Mutating an antibody Fv against a Pseudomonas DUF3717 protein

The target is a DUF3717 domain-containing protein from Pseudomonas, or possibly one domain of it, with this sequence: MTATVTVSIISRADLQDALVRCCDQHPASGNGHCLHPDAALMADLFGLMLHFRKDSTATADINPAIIAAFERWNKAE

The binder is an antibody Fv, which starts as: VH: QVQLVQSGAEVKKPGASVKVSCKASGYTFADYFIHWVRQAPGQGLEWMGYIAPKFGNTKYNEKFRGKATMTSDTSASTAYMELSSLRSDDTAVYYCARFSFDDSGMDYWGQGTTVTVSS VL: DIVMTQSPSTLSASVGDRVTITCKASQDIDDDLAWYQQKPGKAPKLLISDASTLQSGVPSRFSGSGSGTEFTLTISSLQPDDFATYFCQQNYEGPLTFGQGTKLEIK

This is the structural model for those sequences.
Amino acid sequence: MTATVTVSIISRADLQDALVRCCDQHPASGNGHCLHPDAALMADLFGLMLHFRKDSTATADINPAIIAAFERWNKAE
Amino acid sequence: QVQLVQSGAEVKKPGASVKVSCKASGYTFADYFIHWVRQAPGQGLEWMGYIAPKFGNTKYNEKFRGKATMTSDTSASTAYMELSSLRSDDTAVYYCARFSFDDSGMDYWGQGTTVTVSS
Amino acid sequence: DIVMTQSPSTLSASVGDRVTITCKASQDIDDDLAWYQQKPGKAPKLLISDASTLQSGVPSRFSGSGSGTEFTLTISSLQPDDFATYFCQQNYEGPLTFGQGTKLEIK
């Protein structure tokens, strides 16, 4: 992807929506835990943000793979 | 009324595995994380990690990485923790607990499962 | 890892006493501290969250205070039901950590 937009902040709400969109297109099957690779990356960040009550996070210190997964599924207009 | 009911006590030999279950009722299972906490005899509480049942993702205390495996079955409202390669110092009571995001604390606990590892 | 240190380790007291248990964090944890009560053979019970917020059904004689690195749990007039072990727990960052516990015994 040559025209990727890199966001500076990820909100927990937007991350959850992106995670849900990914899971809707690529439903977990079998024992309910086979996530699409993008969903697995986003779920790890979402879990930490939810647990520690972070409404948003700066992207500067986040694994670029997680940011890329988020940008693939984010519907930001 | 939120309730977590754990599987019964286990007696195991060193090298065996054990899988503890934690069945939840009285709330939407997928909406809350399940934490696992252990308490060795006469000791304090030690956080082992959590599972987020909605997506099945986990976070482990590094001390237990490779020892503990946390899974869940949302259709059965049940979380599981498997302990592998048991040693005598794995003897403990193992608790599951629901995490309250509003309170940032474990508001409901299972009754505990005693795992005894002896030769 | 954030180390949580409780004092005292054991406290002997009589019914009616005011007791205070202290928990110190090895770094600033804002108010992300919970207090639990545990009786022998039972699971812990959440008493206080966010340093000072009393959980539903917990008697008003229990109170919590503090922020940053030092926190206290106070029981204003000790009752027979309050003899138990008390744990603090930080929820500021992973791994979550507990204090070593304070056993409150009848004098």

Numbering is sequential along each chain and follows no antibody scheme. The target site comprises the helical residues L19, C23, A43, D44, F46, G47, L48, L50, H51 and F52, together with N31, G32, H33, L35 and R53 in loops. All structures and outcomes here are computed predictions, untested by experiment.

Each step mutates the best design so far, called the reference, and is compared with it. The starting design is the first reference, and it cannot be placed on the target with confidence.

Step 1. Light-chain N91Y replaces a small amide in CDR-L3 with a large aromatic ring. Without a reliable starting pose, the asparagine has no contacts to describe. The variant ranks lower and is set aside. Its own placement is also uncertain, so contacts cannot explain the result.

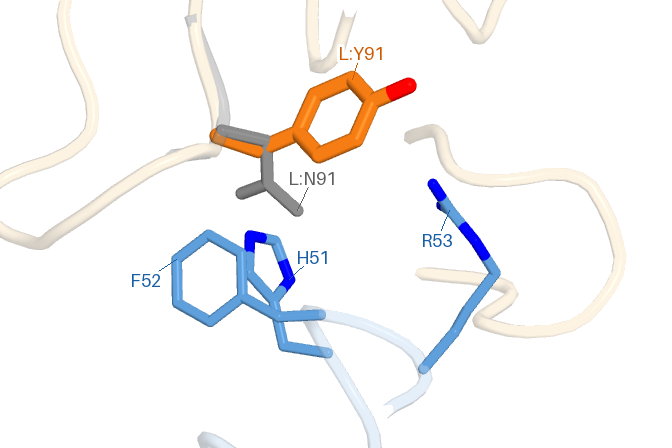
Light-chain N91Y is shown near target H51, F52 and R53, with the old binder laid onto the new pose, the old side chain gray, the new one orange and target residues blue. The close-ups each come from a single predicted structure, whose polar contacts are dashed; the text counts only contacts that most of the models share.

Step 2. Heavy-chain F99L trades a ring for a branched side chain in CDR-H3, while light-chain N91D adds a negative charge to CDR-L3. Neither original residue has defined target partners. The pair is predicted to be deleterious, and the reference stands. No dependable pose emerges, and the effects of the two mutations cannot be separated.

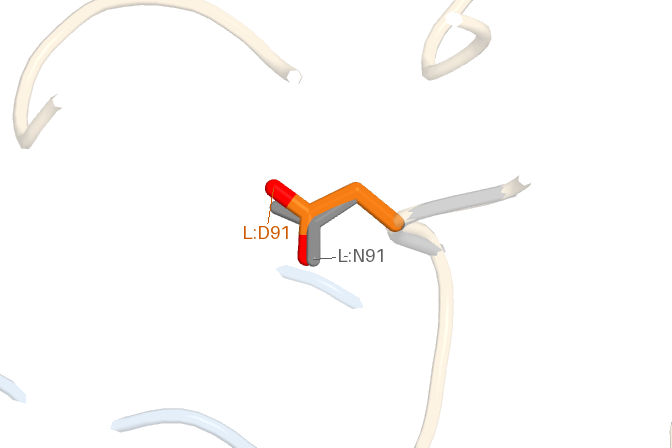
Light-chain N91D is shown with the old binder laid onto the new pose and no target residue near enough to draw.

Step 3. Heavy-chain F101V shrinks a CDR-H3 phenylalanine, whose contacts are likewise undefined, to valine. Predicted affinity is far higher, and the variant becomes the reference. The complex now has a credible pose, in which the valine lies against target L50 and R53. A compact hydrophobic group suits both a leucine and the aliphatic stem of an arginine, and the ring may have been too bulky to let the loop settle there.

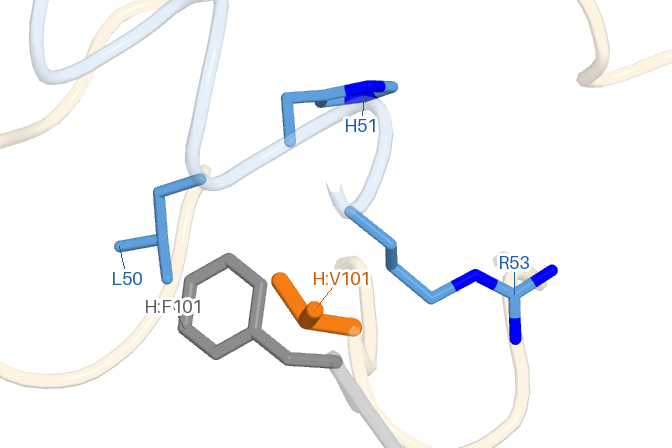
Heavy-chain F101V is shown with target L50, H51 and R53.

Step 4. Heavy-chain Y50Q puts a flexible amide in place of a CDR-H2 tyrosine that rests against target H51. This variant is predicted to bind far worse, so the tyrosine stays. The Fv can no longer be positioned reliably. An aromatic ring offers histidine a broad, rigid surface, which glutamine probably cannot supply.

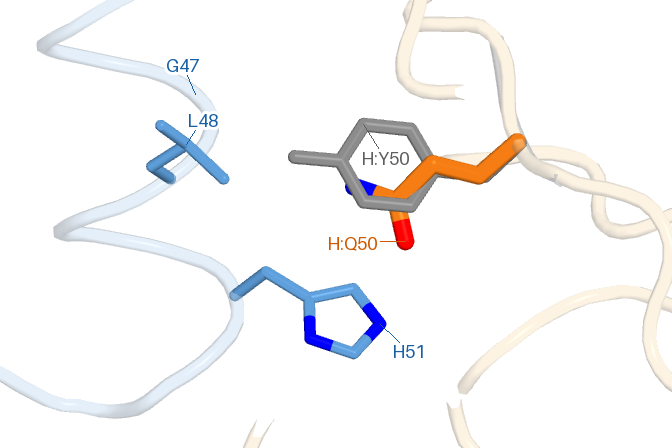
Heavy-chain Y50Q is shown near target G47, L48 and H51, with the variant laid onto the earlier design's pose.

Step 5. Heavy-chain D102W exchanges a CDR-H3 aspartate, which only grazes target R53, for tryptophan. The mutation is expected to reduce affinity and is dropped. For all its size, the indole also makes only marginal contact with that arginine. The likely cost is the removal of a negative charge near a positive one, with no new packing in return.

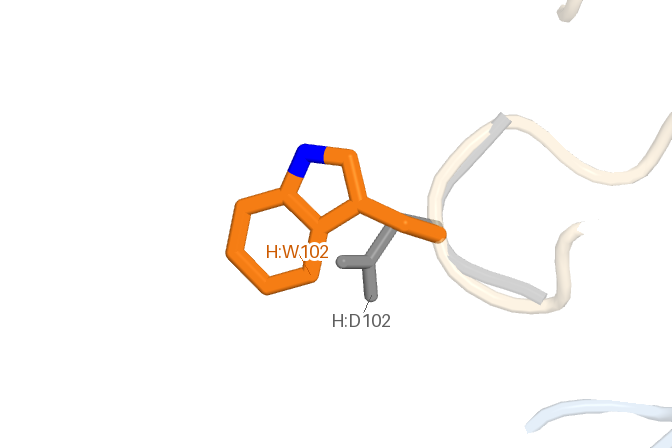
Heavy-chain D102W is shown with no target residue close enough to draw.

Step 6. Heavy-chain F33Y in CDR-H1 is combined with light-chain L96H in CDR-L3. The phenylalanine covers target G47, L50 and H51, and the leucine meets target H51 and F52. The double mutant ranks far lower and is discarded. It has no trustworthy pose. Both mutations bring polar atoms into closely packed positions, where they may lack hydrogen-bond partners, but either one could account for the loss.

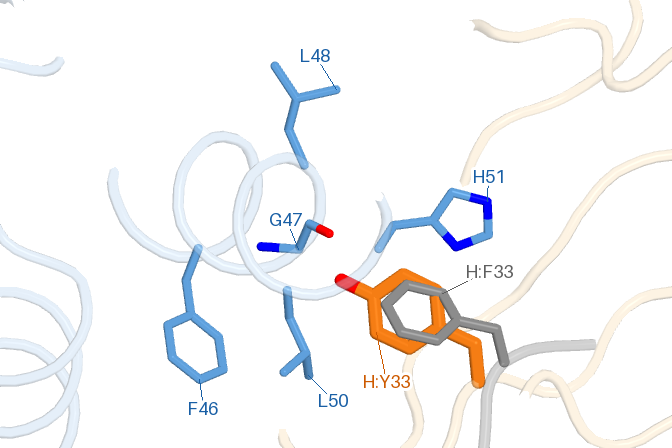
Heavy-chain F33Y is shown with target F46, G47, L48, L50 and H51.

Step 7. Heavy-chain H35Q alters a CDR-H1 histidine that both hydrogen-bonds to target H51 and packs against it. The variant is predicted to bind better, and the mutation joins heavy-chain F101V in the reference. Glutamine keeps the hydrogen bond and gives up the packing. Its more flexible side chain may make that bond with less crowding, since several other binder residues surround the same histidine. A design can therefore improve while losing a contact.

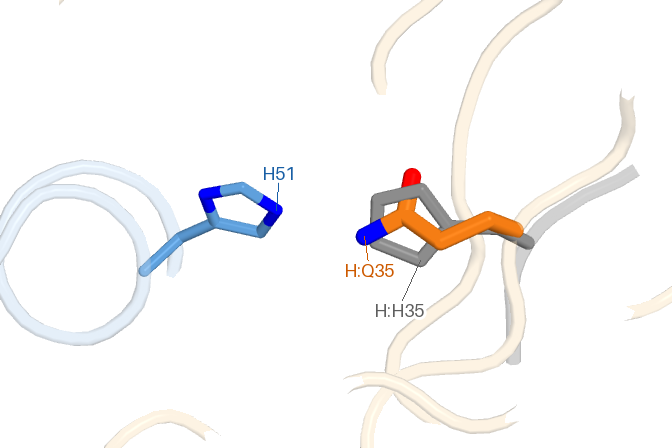
Heavy-chain H35Q is shown with target H51.

Step 8. Heavy-chain V101M lengthens the side chain that sits against target L50 and R53. Predicted affinity is lower, and valine is retained. Methionine still reaches target L50 but loses the packing with R53. Elsewhere, heavy-chain N57 gains contact with target D44, while light-chain N91 meets target F52 and hydrogen-bonds to the backbone of target H51. These additions do not compensate. Together with step 3, this suggests that a short, branched side chain fits here better than a larger one.

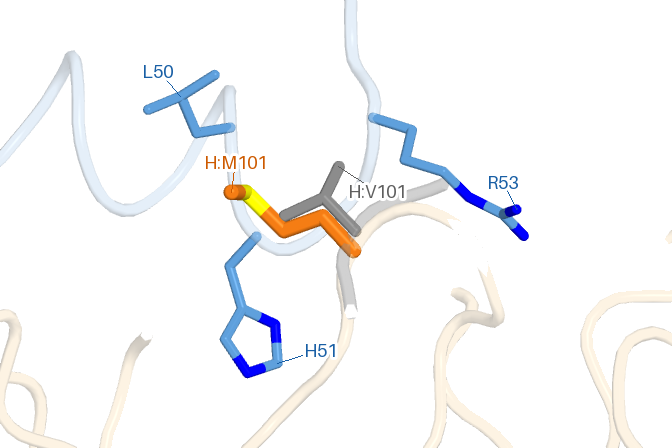
Heavy-chain V101M is shown with target L50, H51 and R53.

Step 9. Heavy-chain F99E substitutes a carboxylate for a CDR-H3 ring that presses on target H51. The mutation is predicted to be strongly deleterious and is not kept. The pose becomes uncertain again. Although glutamate can pair with histidine in principle, this position appears to need nonpolar packing, and burying a charge is costly.

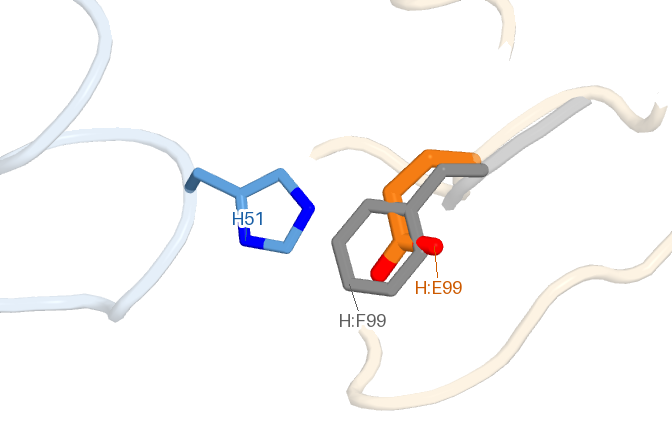
Heavy-chain F99E is shown near target H51, with the variant laid onto the earlier design's pose.

Step 10. Two heavy-chain mutations, F33M and S104Y, are made together. The phenylalanine spans target G47, L50 and H51, whereas the CDR-H3 serine only brushes target R53. The result ranks far lower, leaving the reference unchanged. Methionine holds target G47 and H51 but loses L50. Tyrosine leans on target R53 and hydrogen-bonds to the backbone of target H51. The missing ring or the added bulk in CDR-H3 may outweigh these new contacts, and this step cannot distinguish the two.

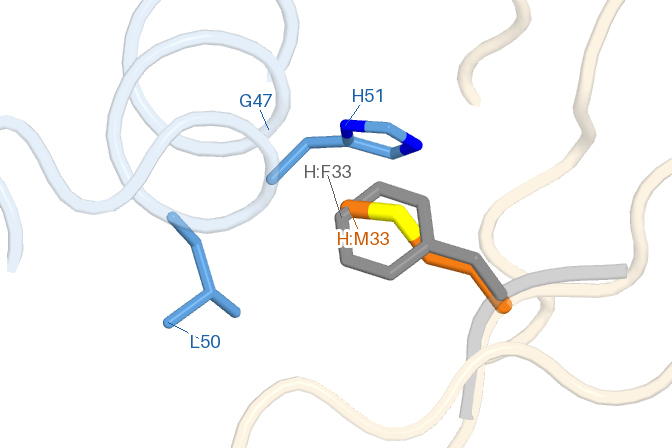
Heavy-chain F33M is shown with target G47, L50 and H51.

Step 11. Heavy-chain A52F in CDR-H2 and light-chain G94L in CDR-L3 enlarge two small residues. The alanine has no consistent target contact, and the glycine scarcely reaches target F52. Together they are expected to enhance affinity, and both enter the reference. The new phenylalanine lies against target F46 and L50, and the leucine against target L48 and F52. In addition, heavy-chain F55 gains packing with target F46, and heavy-chain K59 forms a salt bridge with target D44. Covering more of the hydrophobic helix surface is the likely benefit, though neither mutation can be credited alone.

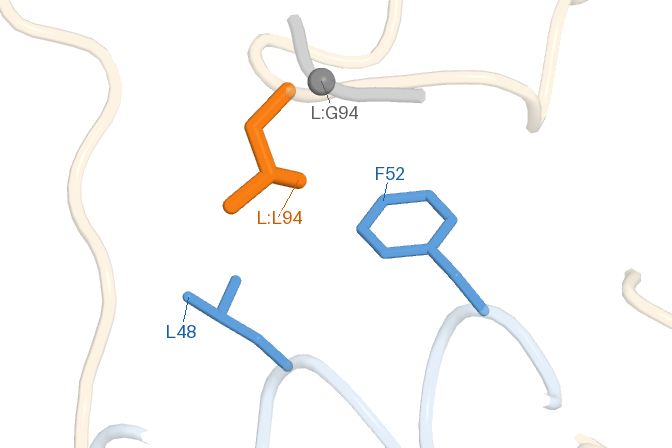
Light-chain G94L is shown with target L48 and F52.

Step 12. Heavy-chain G56A adds a methyl group to a CDR-H2 glycine in faint contact with target G32. The mutation is predicted to be about neutral, so glycine remains. Alanine does pack against H33 in the target loop, but this small, apparently peripheral contact seems to add little.

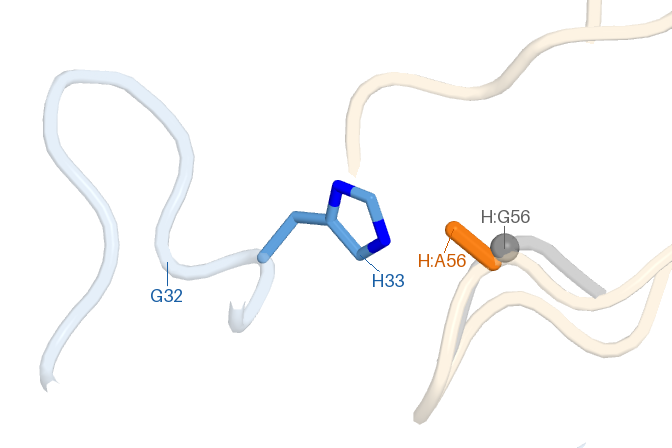
Heavy-chain G56A is shown with target G32 and H33.

Step 13. Heavy-chain F33M and Y50L replace two rings with nonaromatic hydrophobic side chains. Both rings contact target H51, and the phenylalanine also covers target G47 and L50. The variant is predicted to bind worse and is set aside. Methionine keeps the same partners this time, while leucine hardly reaches the histidine. Weaker packing at heavy-chain position 50 would agree with step 4, although the methionine may also contribute.

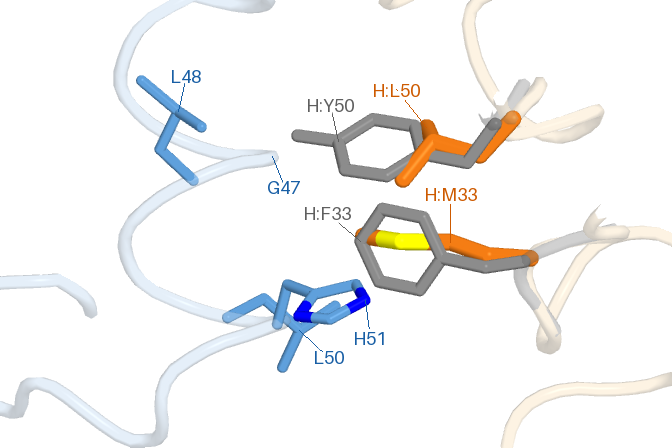
Heavy-chain F33M and Y50L are shown with target G47, L48, L50 and H51.

Step 14. Heavy-chain T58V swaps a hydroxyl for a methyl group on a CDR-H2 residue that just skims target D44. Predicted affinity is essentially unchanged, and the reference keeps threonine. Valine makes no persistent target contact, which suggests that this side chain has little role in the interface.

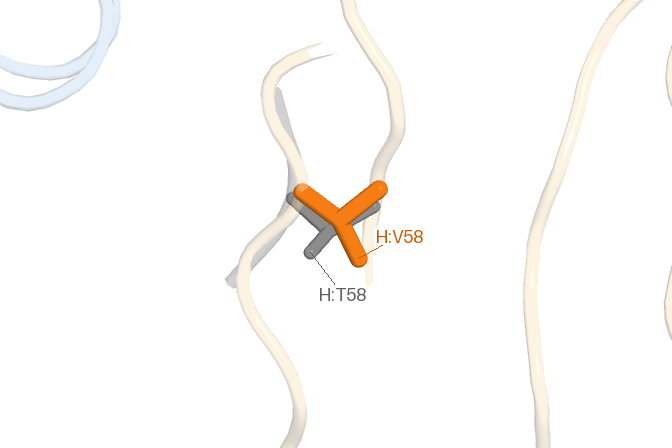
Heavy-chain T58V is shown with no target residue within drawing distance.

Step 15. Heavy-chain F99T is paired with light-chain E93L in CDR-L3. The phenylalanine packs against target H51, and the glutamate has only glancing contact with target F52. This combination ranks lower and is not carried forward. Threonine retains just a trace of the histidine contact, and leucine engages target F52 no more than glutamate does. Heavy-chain V101 also loses its packing with target L50 and R53. The ring may thus support the shape of CDR-H3, though its effect is not isolated here.

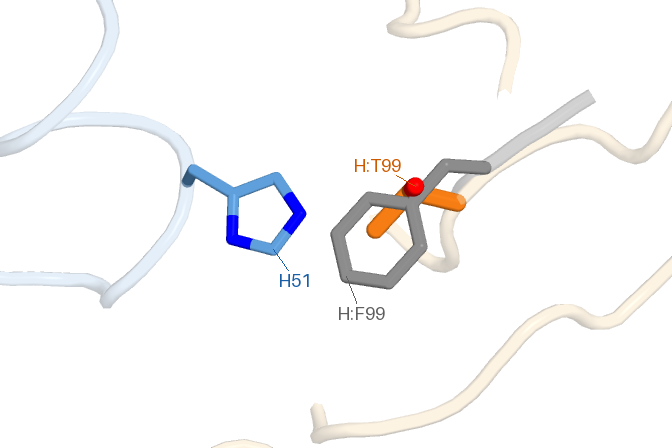
Heavy-chain F99T is shown with target H51.

Step 16. Light-chain Y92N replaces a CDR-L3 tyrosine, in slight contact with target F52, with a small amide. The variant ranks about the same, and the reference is retained. Asparagine touches that residue just as lightly. An aromatic ring that covers so little of the target is apparently dispensable.

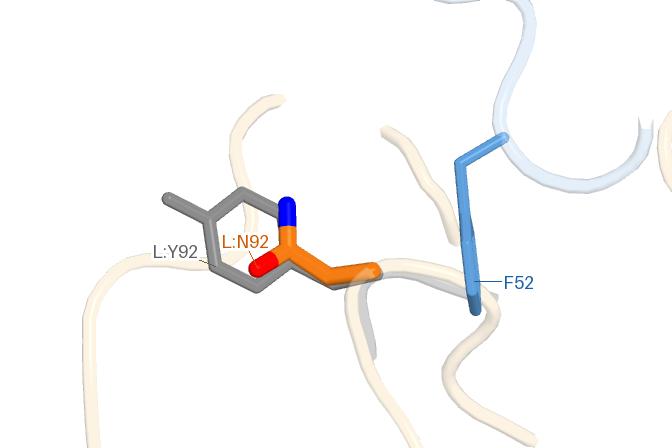
Light-chain Y92N is shown with target F52.

The best design overall is the reference established in step 11, carrying heavy-chain H35Q, A52F and F101V and light-chain G94L. It ranks far higher than the start, and its interface is predicted with confidence. Its sequence is: VH: QVQLVQSGAEVKKPGASVKVSCKASGYTFADYFIQWVRQAPGQGLEWMGYIFPKFGNTKYNEKFRGKATMTSDTSASTAYMELSSLRSDDTAVYYCARFSVDDSGMDYWGQGTTVTVSS VL: DIVMTQSPSTLSASVGDRVTITCKASQDIDDDLAWYQQKPGKAPKLLISDASTLQSGVPSRFSGSGSGTEFTLTISSLQPDDFATYFCQQNYELPLTFGQGTKLEIK

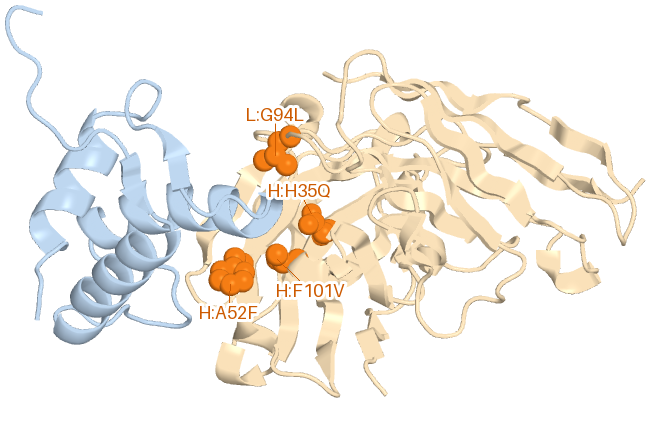
The whole final complex is shown with the target pale blue, the binder pale orange and the side chains that differ from the start as orange spheres.

Against this target, the predictions favor a binder that encloses target H51. Heavy-chain F33, Y50 and F99 supply aromatic rings, light-chain L96 adds aliphatic packing, and heavy-chain Q35 provides a hydrogen bond. The neighboring hydrophobic surface suits substantial nonpolar side chains: heavy-chain F52 on target F46 and L50, heavy-chain F55 on target L19, C23, A43 and F46, and light-chain L94 on target L48 and F52. At heavy-chain position 101, beside target L50 and R53, compact valine is preferred.

Polar contacts complete the modelled interface, although most are not probed by mutation. Target R53 forms salt bridges with light-chain D32 and D50 and a hydrogen bond with the backbone of heavy-chain D102. Heavy-chain K59 pairs with target D44, and heavy-chain N57 hydrogen-bonds to the backbone of target A43.

The predictions disfavor variants that remove the aromatic packing of heavy-chain F33, Y50 or F99, make the nonpolar contacts around target H51 more polar, or put bulky residues at heavy-chain positions 101 and 102. The mutations tried at heavy-chain positions 56 and 58 and light-chain position 92 make little difference. Added bulk is favored where it reaches uncovered hydrophobic surface while preserving the packing around target L50, H51 and R53.